User: What chemical problem does this site pose? The target is a bacterial DUF4160 domain-containing protein, and the binder is a 74-residue minibinder.

Target: MHENIAVWTDREPTLEEELAALGEEDIVEMANLPPEWTGVLVHVFISTALGKHGPRVKLYPKKGRGMPSASISIGPDPRVLASSLDDRELARIAPKALEWVALNHEALTRFWFDGHALDIADVADFGRSLTKV

Starting binder: SKRRRKVTPAVEKVGGNFVIFIRFKKGDDDESIDDVIKKIIEAMRKEDKKIDDKEAEDLIEAFLSELDDFFEPQ

Predicted starting complex, target first:
């Protein structure tokens, strides 16, 4: 059985991150970003911090429960963290997704940590403000 | 312009796609996942009364897939 590499590199949380986890209930915000906004060939799902995961986005070629996906780390040099996609499909979609994340990594990082402060108008503006590939 | 707590869920239609924003709080007695789903569907129908039920269900199911990862300890 091949396990996805879901926990690649956890850095030690900062004191601020630990205090946030203690001071907030388990809350997550999520949004789907369509290809029209991103230039990525498939839907990109973004979220706020999940406590034990480092910053990442998810790519979903097909919508539905349990559908194959790929995880991309958020940073200036993004990487595929895990994938249940066919190798050919991953090869088809990953290049633009990696480029898009690299181009937007500062904004995506900010959303991961601070996205809880947005309402829908702010999320839409955030989504539109990202650089399209 | 003031920061305020998000009214969740929220939906916008962009071209042929729905953009959904959700906020979910684990253990919140005031808002179950079923309540959030009902609100998403209601918001989608407000954006497009001719919504394809399959398309709506598939997008919602993708969000539920992400919430499964949220609730799984690792």
């Amino acid at each position: 059985m091949h396990e996805n590499i879901a926990v690649w590199t956890d850095r030690e949380p900062t004191l601020e991150e630990e205090l946030a986890a203690l001071g907030e209930e388990d809350i997550v915000e999520m949004a789907n970003l369509p290809p029209e906004w991103t230039g990525v060939l498939v839907h990109v799902f973004i979220s706020t911090a999940l406590g034990k995961h480092g910053p990442r986005v998810k790519l979903y070629p097909k919508k539905g429960r349990g559908m194959p996906s790929a995880s991309i780390s958020i940073g200036p040099d993004p990487r595929v963290l895990a994938s249940s996609l066919d190798d050919r499909e991953l090869a088809r979609i990953a290049p633009k997704a990696l480029e898009w994340v690299a181009l937007n990594h500062e904004a995506l990082t900010r959303f991961w940590f601070d996205g809880h402060a947005l309402d829908i108008a702010d999320v839409a503006d955030f989504g539109r403000s990202l650089t399209k590939v | 312009s003031k920061r305020r707590r998000k009214v969740t869920p929220a939906v916008e239609k962009v071209g042929g796609n729905f953009v959904i924003f959700i906020r979910f709080k684990k253990g919140d007695d005031d808002e179950s996942i079923d309540d959030v789903i009902k609100k998403i569907i209601e918001a989608m129908r407000k954006e497009d009364k001719k919504i394809d039920d399959k398309e709506a269900e598939d997008l919602i199911e993708a969000f539920l897939s992400e919430l499964d990862d949220f609730f799984e300890p690792q």

Model: The site combines an exposed strand edge, hydrophobic patches and charged loops, so a binder must satisfy backbone hydrogen bonds while covering greasy surface beside charges. The starting binder pairs its second strand with target Asp26 to Asn32 and lays its second helix alongside. Every structure and outcome here is a computer prediction, with no laboratory measurement behind it.

User: What does a candidate with the swaps Arg4Gly, Phe24Val and Ala62Asn do?

Model: Predicted affinity is higher, so it becomes the reference, the design that later swaps build on. In the binder's second helix, Asn62 keeps alanine's contacts with target Phe45 and Lys63, reaches Tyr60 and hydrogen-bonds to the Gly64 backbone. That polar anchor may help, though the swaps aren't separated. On the binder's strands, position 4 has no lasting contact either way, and Val24 retains the backbone bond to target Val28.

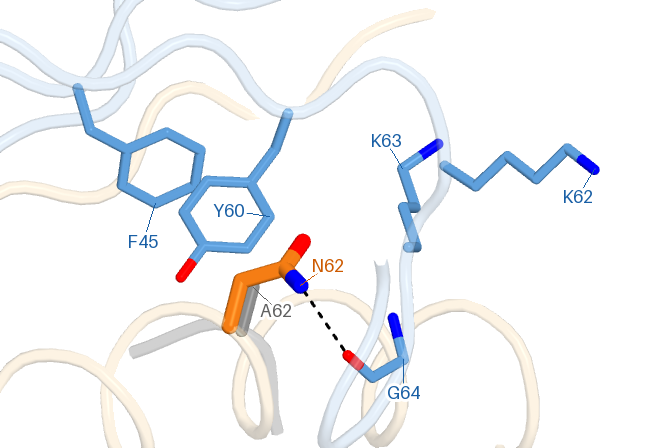
Ala62Asn near target Phe45, Tyr60 and Gly64, with the old side chain gray, the new one orange and target residues blue. Each close-up shows one of several predicted models, with close polar atoms joined by dashes; the text follows the consensus of the predictions, so the two can differ.

User: What about Val19Ala, Ile22Leu and Arg23Lys, all on the second strand?

Model: They bring a predicted loss. Ala19 still touches target Pro34 and Trp37, but Leu22 stops packing against target Met30. Lys23 keeps the salt bridge to target Glu29 while losing Ile120 and the bond to the His116 backbone. Arginine's branched tip can bridge more partners, which may matter here.

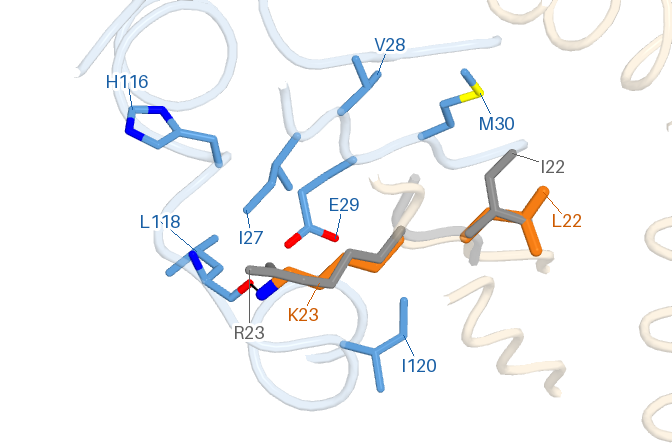
Arg23Lys and Ile22Leu with target Glu29, Met30, His116 and Leu118.

User: And Ile22Leu alone?

Model: Predicted affinity is about the same, so the reference stays. The side-chain contact with target Met30 goes but the backbone bond remains, suggesting that strand pairing matters more here than side-chain branching.

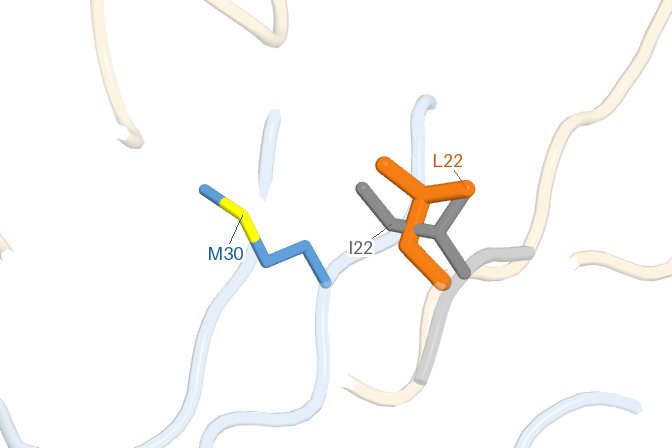
Ile22Leu beside target Met30.

User: How does Phe71Tyr, in the second helix, fare?

Model: Predicted affinity is lower. Neither ring makes lasting contact with the target, so the contacts leave this unexplained.

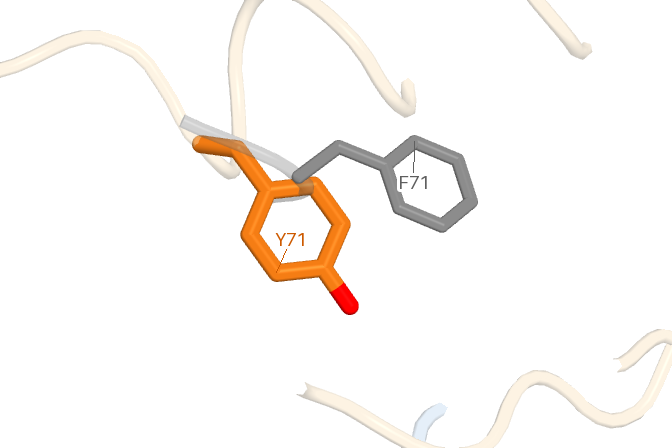
Phe71Tyr, with the old binder laid onto the new pose and no target residue close enough to draw.

User: Suppose we combine Glu12Gln, Phe21Trp and Glu55Trp.

Model: The predicted loss is large. On the first strand, neutral Gln12 gives up the salt bridge to target Arg128. On the second, Trp21 leaves target Trp37 and Ala124 for neighbors including Glu29, Met30 and Phe111, perhaps because the larger ring cannot sit as phenylalanine does. Helix position 55 only grazes target Lys63 either way.

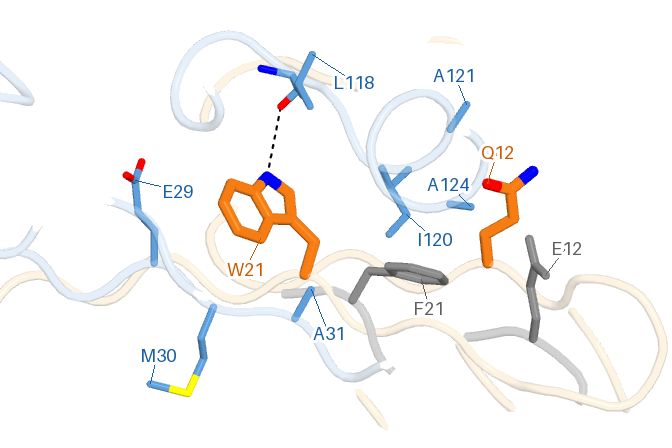
Phe21Trp and Glu12Gln near target Met30, Ala31, Ile120 and Ala124.

User: What happens with Phe21Tyr, Phe63Ile and Phe70Arg?

Model: Predicted affinity is much lower. Tyr21 stays in the hydrophobic patch but loses target Trp37. In the second helix, Ile63 keeps only target Phe45, abandoning Met30, Ala31 and Asn32, while Arg70 keeps only target Leu50, leaving Asp26 and Val28. Reduced aromatic cover over the target's strand is a plausible cause.

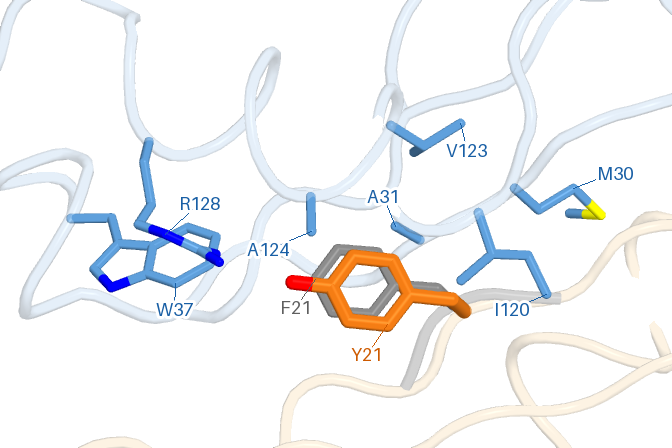
Phe21Tyr among target Ala31, Trp37, Ile120 and Val123.

User: And Asp69Tyr, late in the second helix?

Model: It gives a predicted loss. Aspartate only brushes target Gly51, whereas tyrosine rests against Leu50 and His53. Added contact need not help: an acid may better suit the nearby target Arg56 and Lys58.

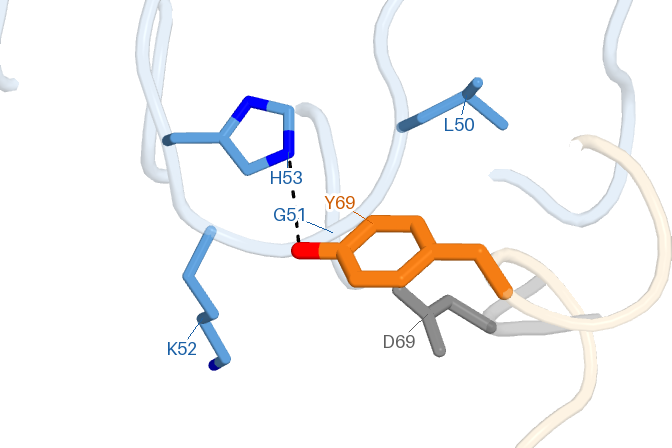
Asp69Tyr by target Leu50, Gly51, Lys52 and His53.

User: How about Ala10Gln, Glu55Lys and Glu61Asp?

Model: Predicted affinity is lower. Gln10, on the first strand, adds a bond to the target's Ile120 backbone. In the helix, however, Lys55 loses touch with target Lys63, and the shorter Asp61 loses the salt bridge to target Arg65. Both changes may weaken the charge match with this basic loop.

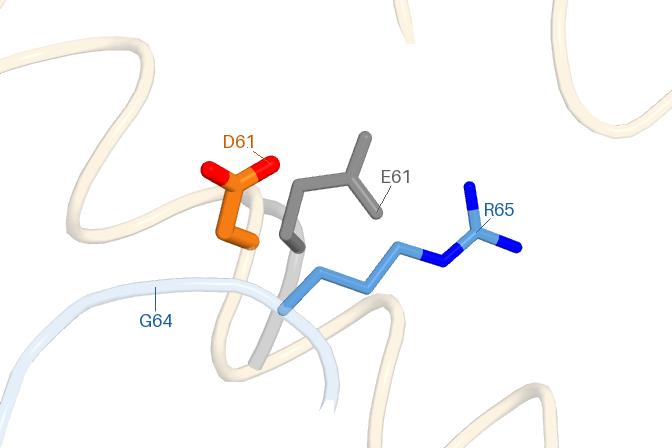
Glu61Asp beside target Gly64 and Arg65.

User: What of Ile22Leu, Ile33Glu, Glu55Asp and Ser65Asp together?

Model: This is a predicted gain, and all four swaps enter the reference. Glu33, in the first helix, forms a salt bridge with target Arg65, where isoleucine had no lasting contact. Asp65 joins it and bonds to the target's Gly66 backbone, while Asp55 pairs with target Lys63. Binder Glu61 trades its salt bridge for a backbone bond. Since Leu22 alone changed little, the acids probably account for the gain.

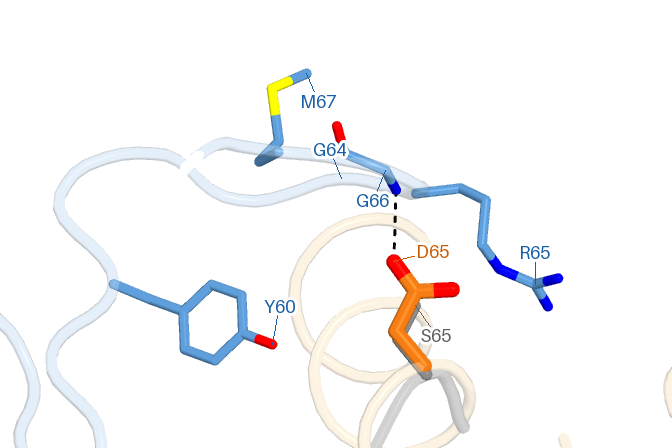
Ser65Asp near target Tyr60, Arg65 and Gly66.

User: What does Leu67Ile do in the second helix?

Model: Predicted affinity is higher, and Ile67 is carried forward. Both isomers lie against target Met30, while binder Leu64 gains contact with target Arg65. Isoleucine may seat the helix slightly differently, but the contacts offer no firm explanation.

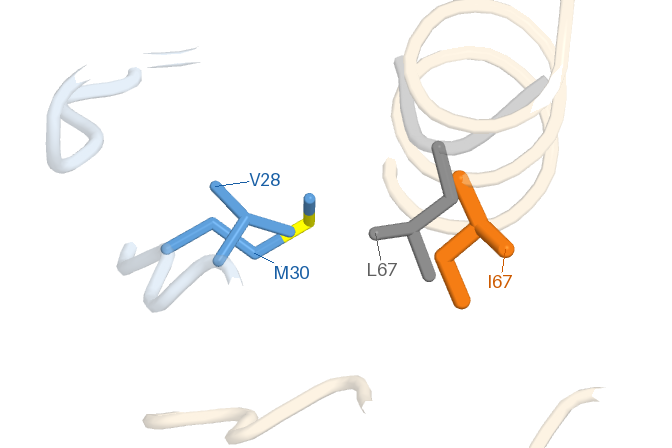
Leu67Ile next to target Val28 and Met30.

User: And Asp69Glu?

Model: Predicted affinity is essentially unchanged, so Asp69 stays. The longer acid keeps the salt bridge to target Arg56 and adds Lys58, but loses a backbone bond to Lys52. Given the tyrosine result, charge seems more important here than length.

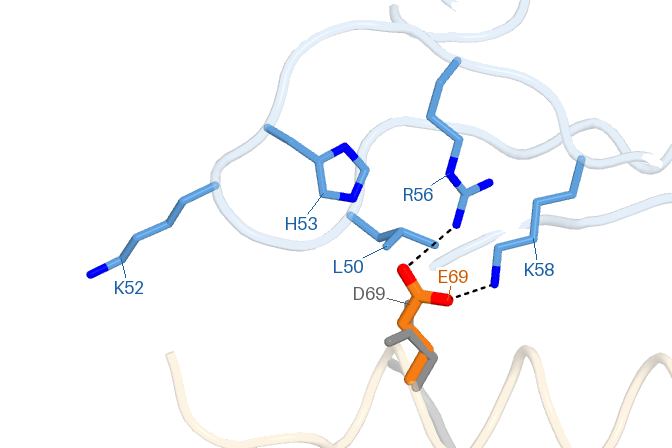
Asp69Glu near target Lys52, Arg56 and Lys58.

User: What about Val19Ala by itself?

Model: There is no clear predicted change, and Val19 stays. Alanine still reaches target Pro34 and Trp37, so a small hydrophobic group appears sufficient. With Ile22Leu also neutral alone, Arg23Lys becomes the main suspect in the earlier combination.

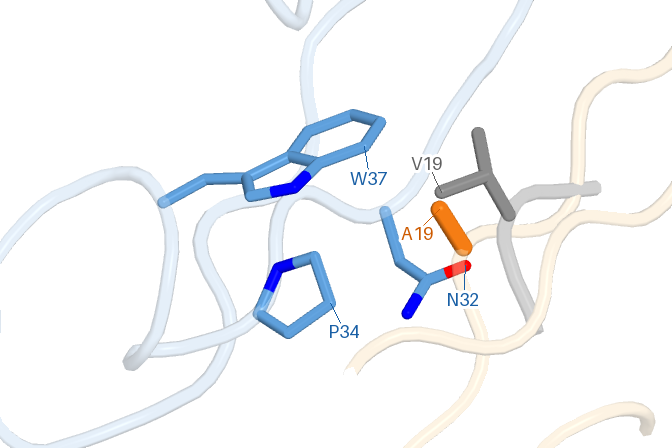
Val19Ala by target Asn32, Pro34 and Trp37.

User: How do Ile20Pro, Lys25Glu and Asp55Glu fare?

Model: Predicted affinity falls sharply. Pro20 still bonds to target Asn32, but binder Phe18 no longer does; proline lacks an amide hydrogen and may distort the strand. Further along, Glu25 loosens its contact with target Ile27 and puts an acid near Asp26. Glu55 loses the salt bridge to target Lys63.

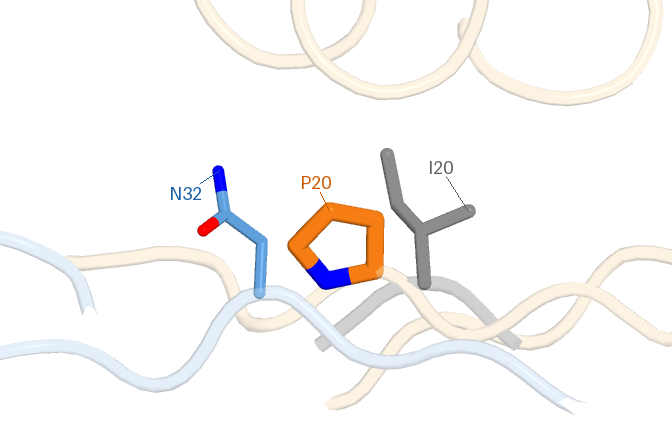
Ile20Pro beside target Asn32.

User: And Val24Trp, Phe63Val and Asp65Ser?

Model: The result is a predicted loss. Trp24 keeps the backbone bond to target Val28 but no longer packs against it. Val63, like isoleucine earlier, reaches only target Phe45, and Ser65 cannot form the salt bridge to target Arg65. Any of these could contribute.

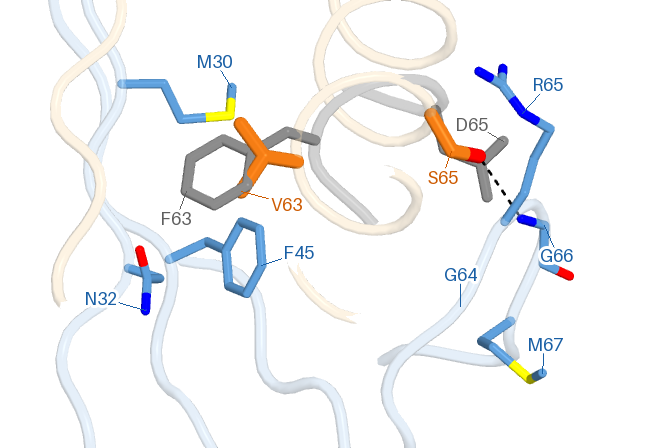
Phe63Val and Asp65Ser near target Met30, Phe45 and Arg65.

User: What happens with Lys26Arg, Ile67Ser and Glu72Asp?

Model: Predicted affinity is lower. At the strand's end, Arg26 retains the backbone bond to target Asp26 but loses side-chain packing. Ser67 scarcely reaches target Met30, probably leaving that greasy surface less covered. In the binder's tail, Asp72 loses a backbone bond to target Lys52.

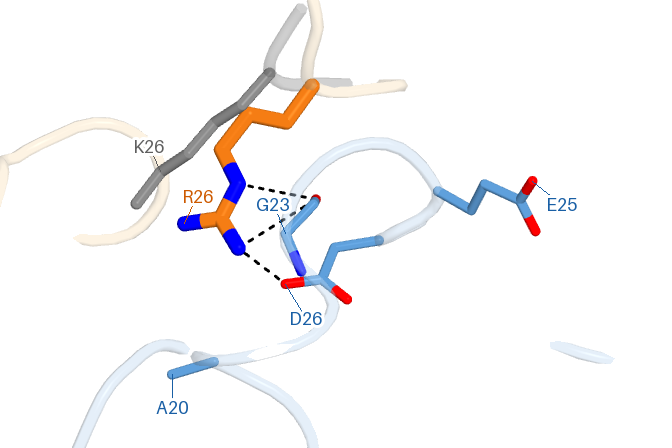
Lys26Arg near target Glu25 and Asp26.

User: Consider Ile20Tyr, Asn62Glu and Asp68Ile.

Model: A large predicted loss follows, and the binder shifts on the target. Tyr20 still bonds to target Asn32. Glu62 loses target Phe45, Tyr60 and the bonds to the Lys62 and Gly64 backbone, and Ile68 loses the helix's salt bridge from that position to target Arg65. Unlike asparagine, glutamate cannot donate side-chain hydrogen bonds, so it may fit poorly despite the loop's positive charge.

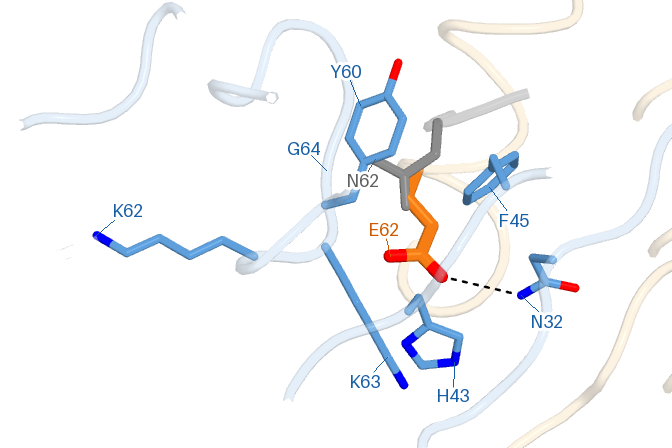
Asn62Glu among target Phe45, Tyr60, Lys62 and Gly64.

User: What about Ala10Leu, Glu61Leu, Asp65Asn and Asp68Glu?

Model: Predicted affinity drops. Leu10 touches target Ile120 as alanine does. Leu61 loses the bond to the target's Arg65 backbone, and both Asn65 and Glu68 lose salt bridges to that arginine. Fewer well-placed acids may explain the decline.

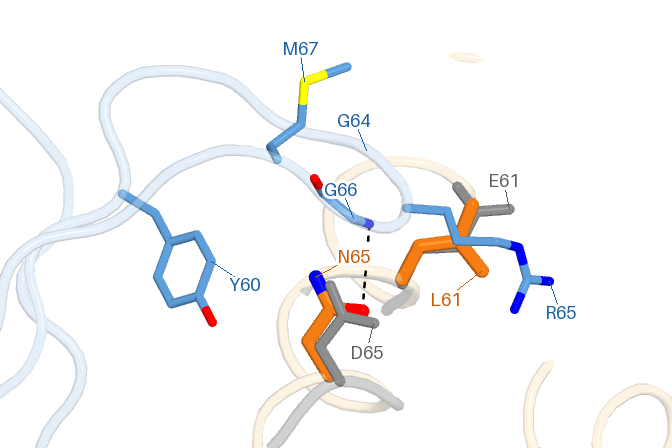
Asp65Asn and Glu61Leu by target Gly64, Arg65 and Gly66.

User: And Glu33Gln, Phe63Ile and Asp65Arg?

Model: Predicted affinity is far lower. Binder positions 33 and 65 both lose their salt bridges to target Arg65, and the new arginine probably repels it. Ile63 again covers only target Phe45.

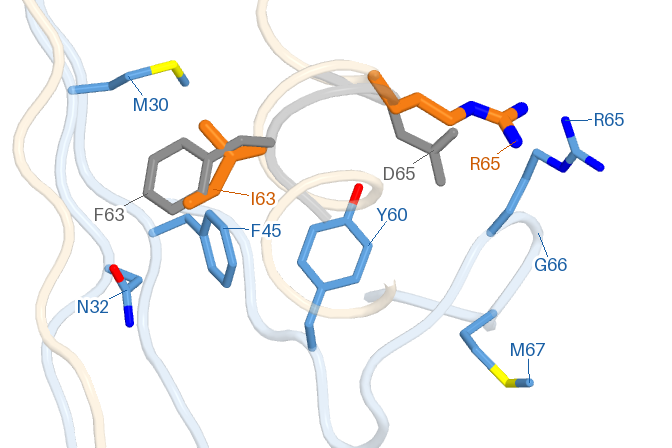
Phe63Ile and Asp65Arg near target Met30, Phe45 and Arg65.

User: What does Asp65Asn do on its own?

Model: It yields a predicted loss. Asparagine hydrogen-bonds to target Arg65 and the Gly66 backbone and touches Tyr60, but the salt bridge is gone. Because the two side chains are so similar in shape, the negative charge itself appears to matter.

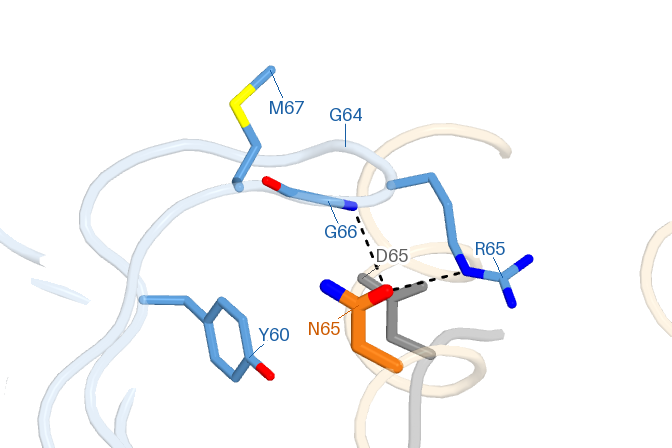
Asp65Asn beside target Tyr60, Arg65 and Gly66.

User: Which design comes out best overall?

Model: The reference established by Leu67Ile, with much higher predicted affinity than the start and a confidently modelled interface. It carries Arg4Gly, Ile22Leu, Phe24Val, Ile33Glu, Glu55Asp, Ala62Asn, Ser65Asp and Leu67Ile.

Final binder: SKRGRKVTPAVEKVGGNFVIFLRVKKGDDDESEDDVIKKIIEAMRKEDKKIDDKDAEDLIENFLDEIDDFFEPQ

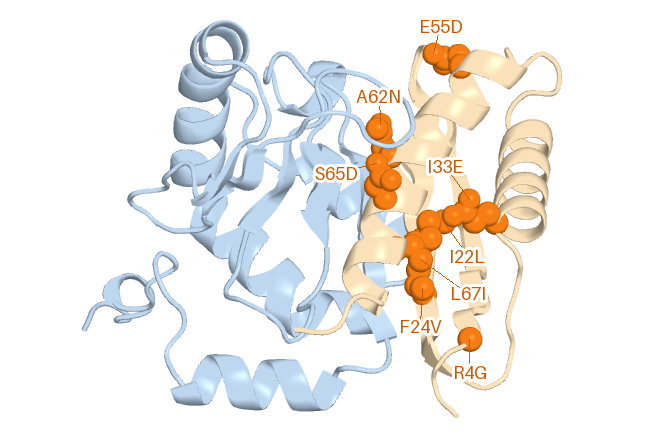
The final complex, with the target pale blue, the binder pale orange and side chains that differ from the start as orange spheres.

User: So what does this target want from a binder?

Model: The predictions favor an intact strand from binder positions 18 to 26, paired with the target's exposed edge. Along it they favor Phe21 near target Ile120 and Val123, and Arg23 bridging target Glu29 and the His116 backbone. Positions 19 and 22 tolerate modest hydrophobic swaps.

On the helix, they favor Phe63 spanning target Met30 and Phe45, Ile67 against Met30, and Asn62 bonding to the loop backbone. They also favor acids facing the target's basic residues: binder Glu33, Asp65 and Asp68 around target Arg65, binder Asp55 at target Lys63, and either acid at binder position 69. Single swaps support the choices at 65, 67 and 69; the other preferences rest on contacts and combined swaps.

The predictions argue against removing or reversing those charges and against tyrosine at 69 or 71. Less certainly, they disfavor proline in the pairing strand, larger rings at 21, smaller side chains at 63 and a polar residue at 67.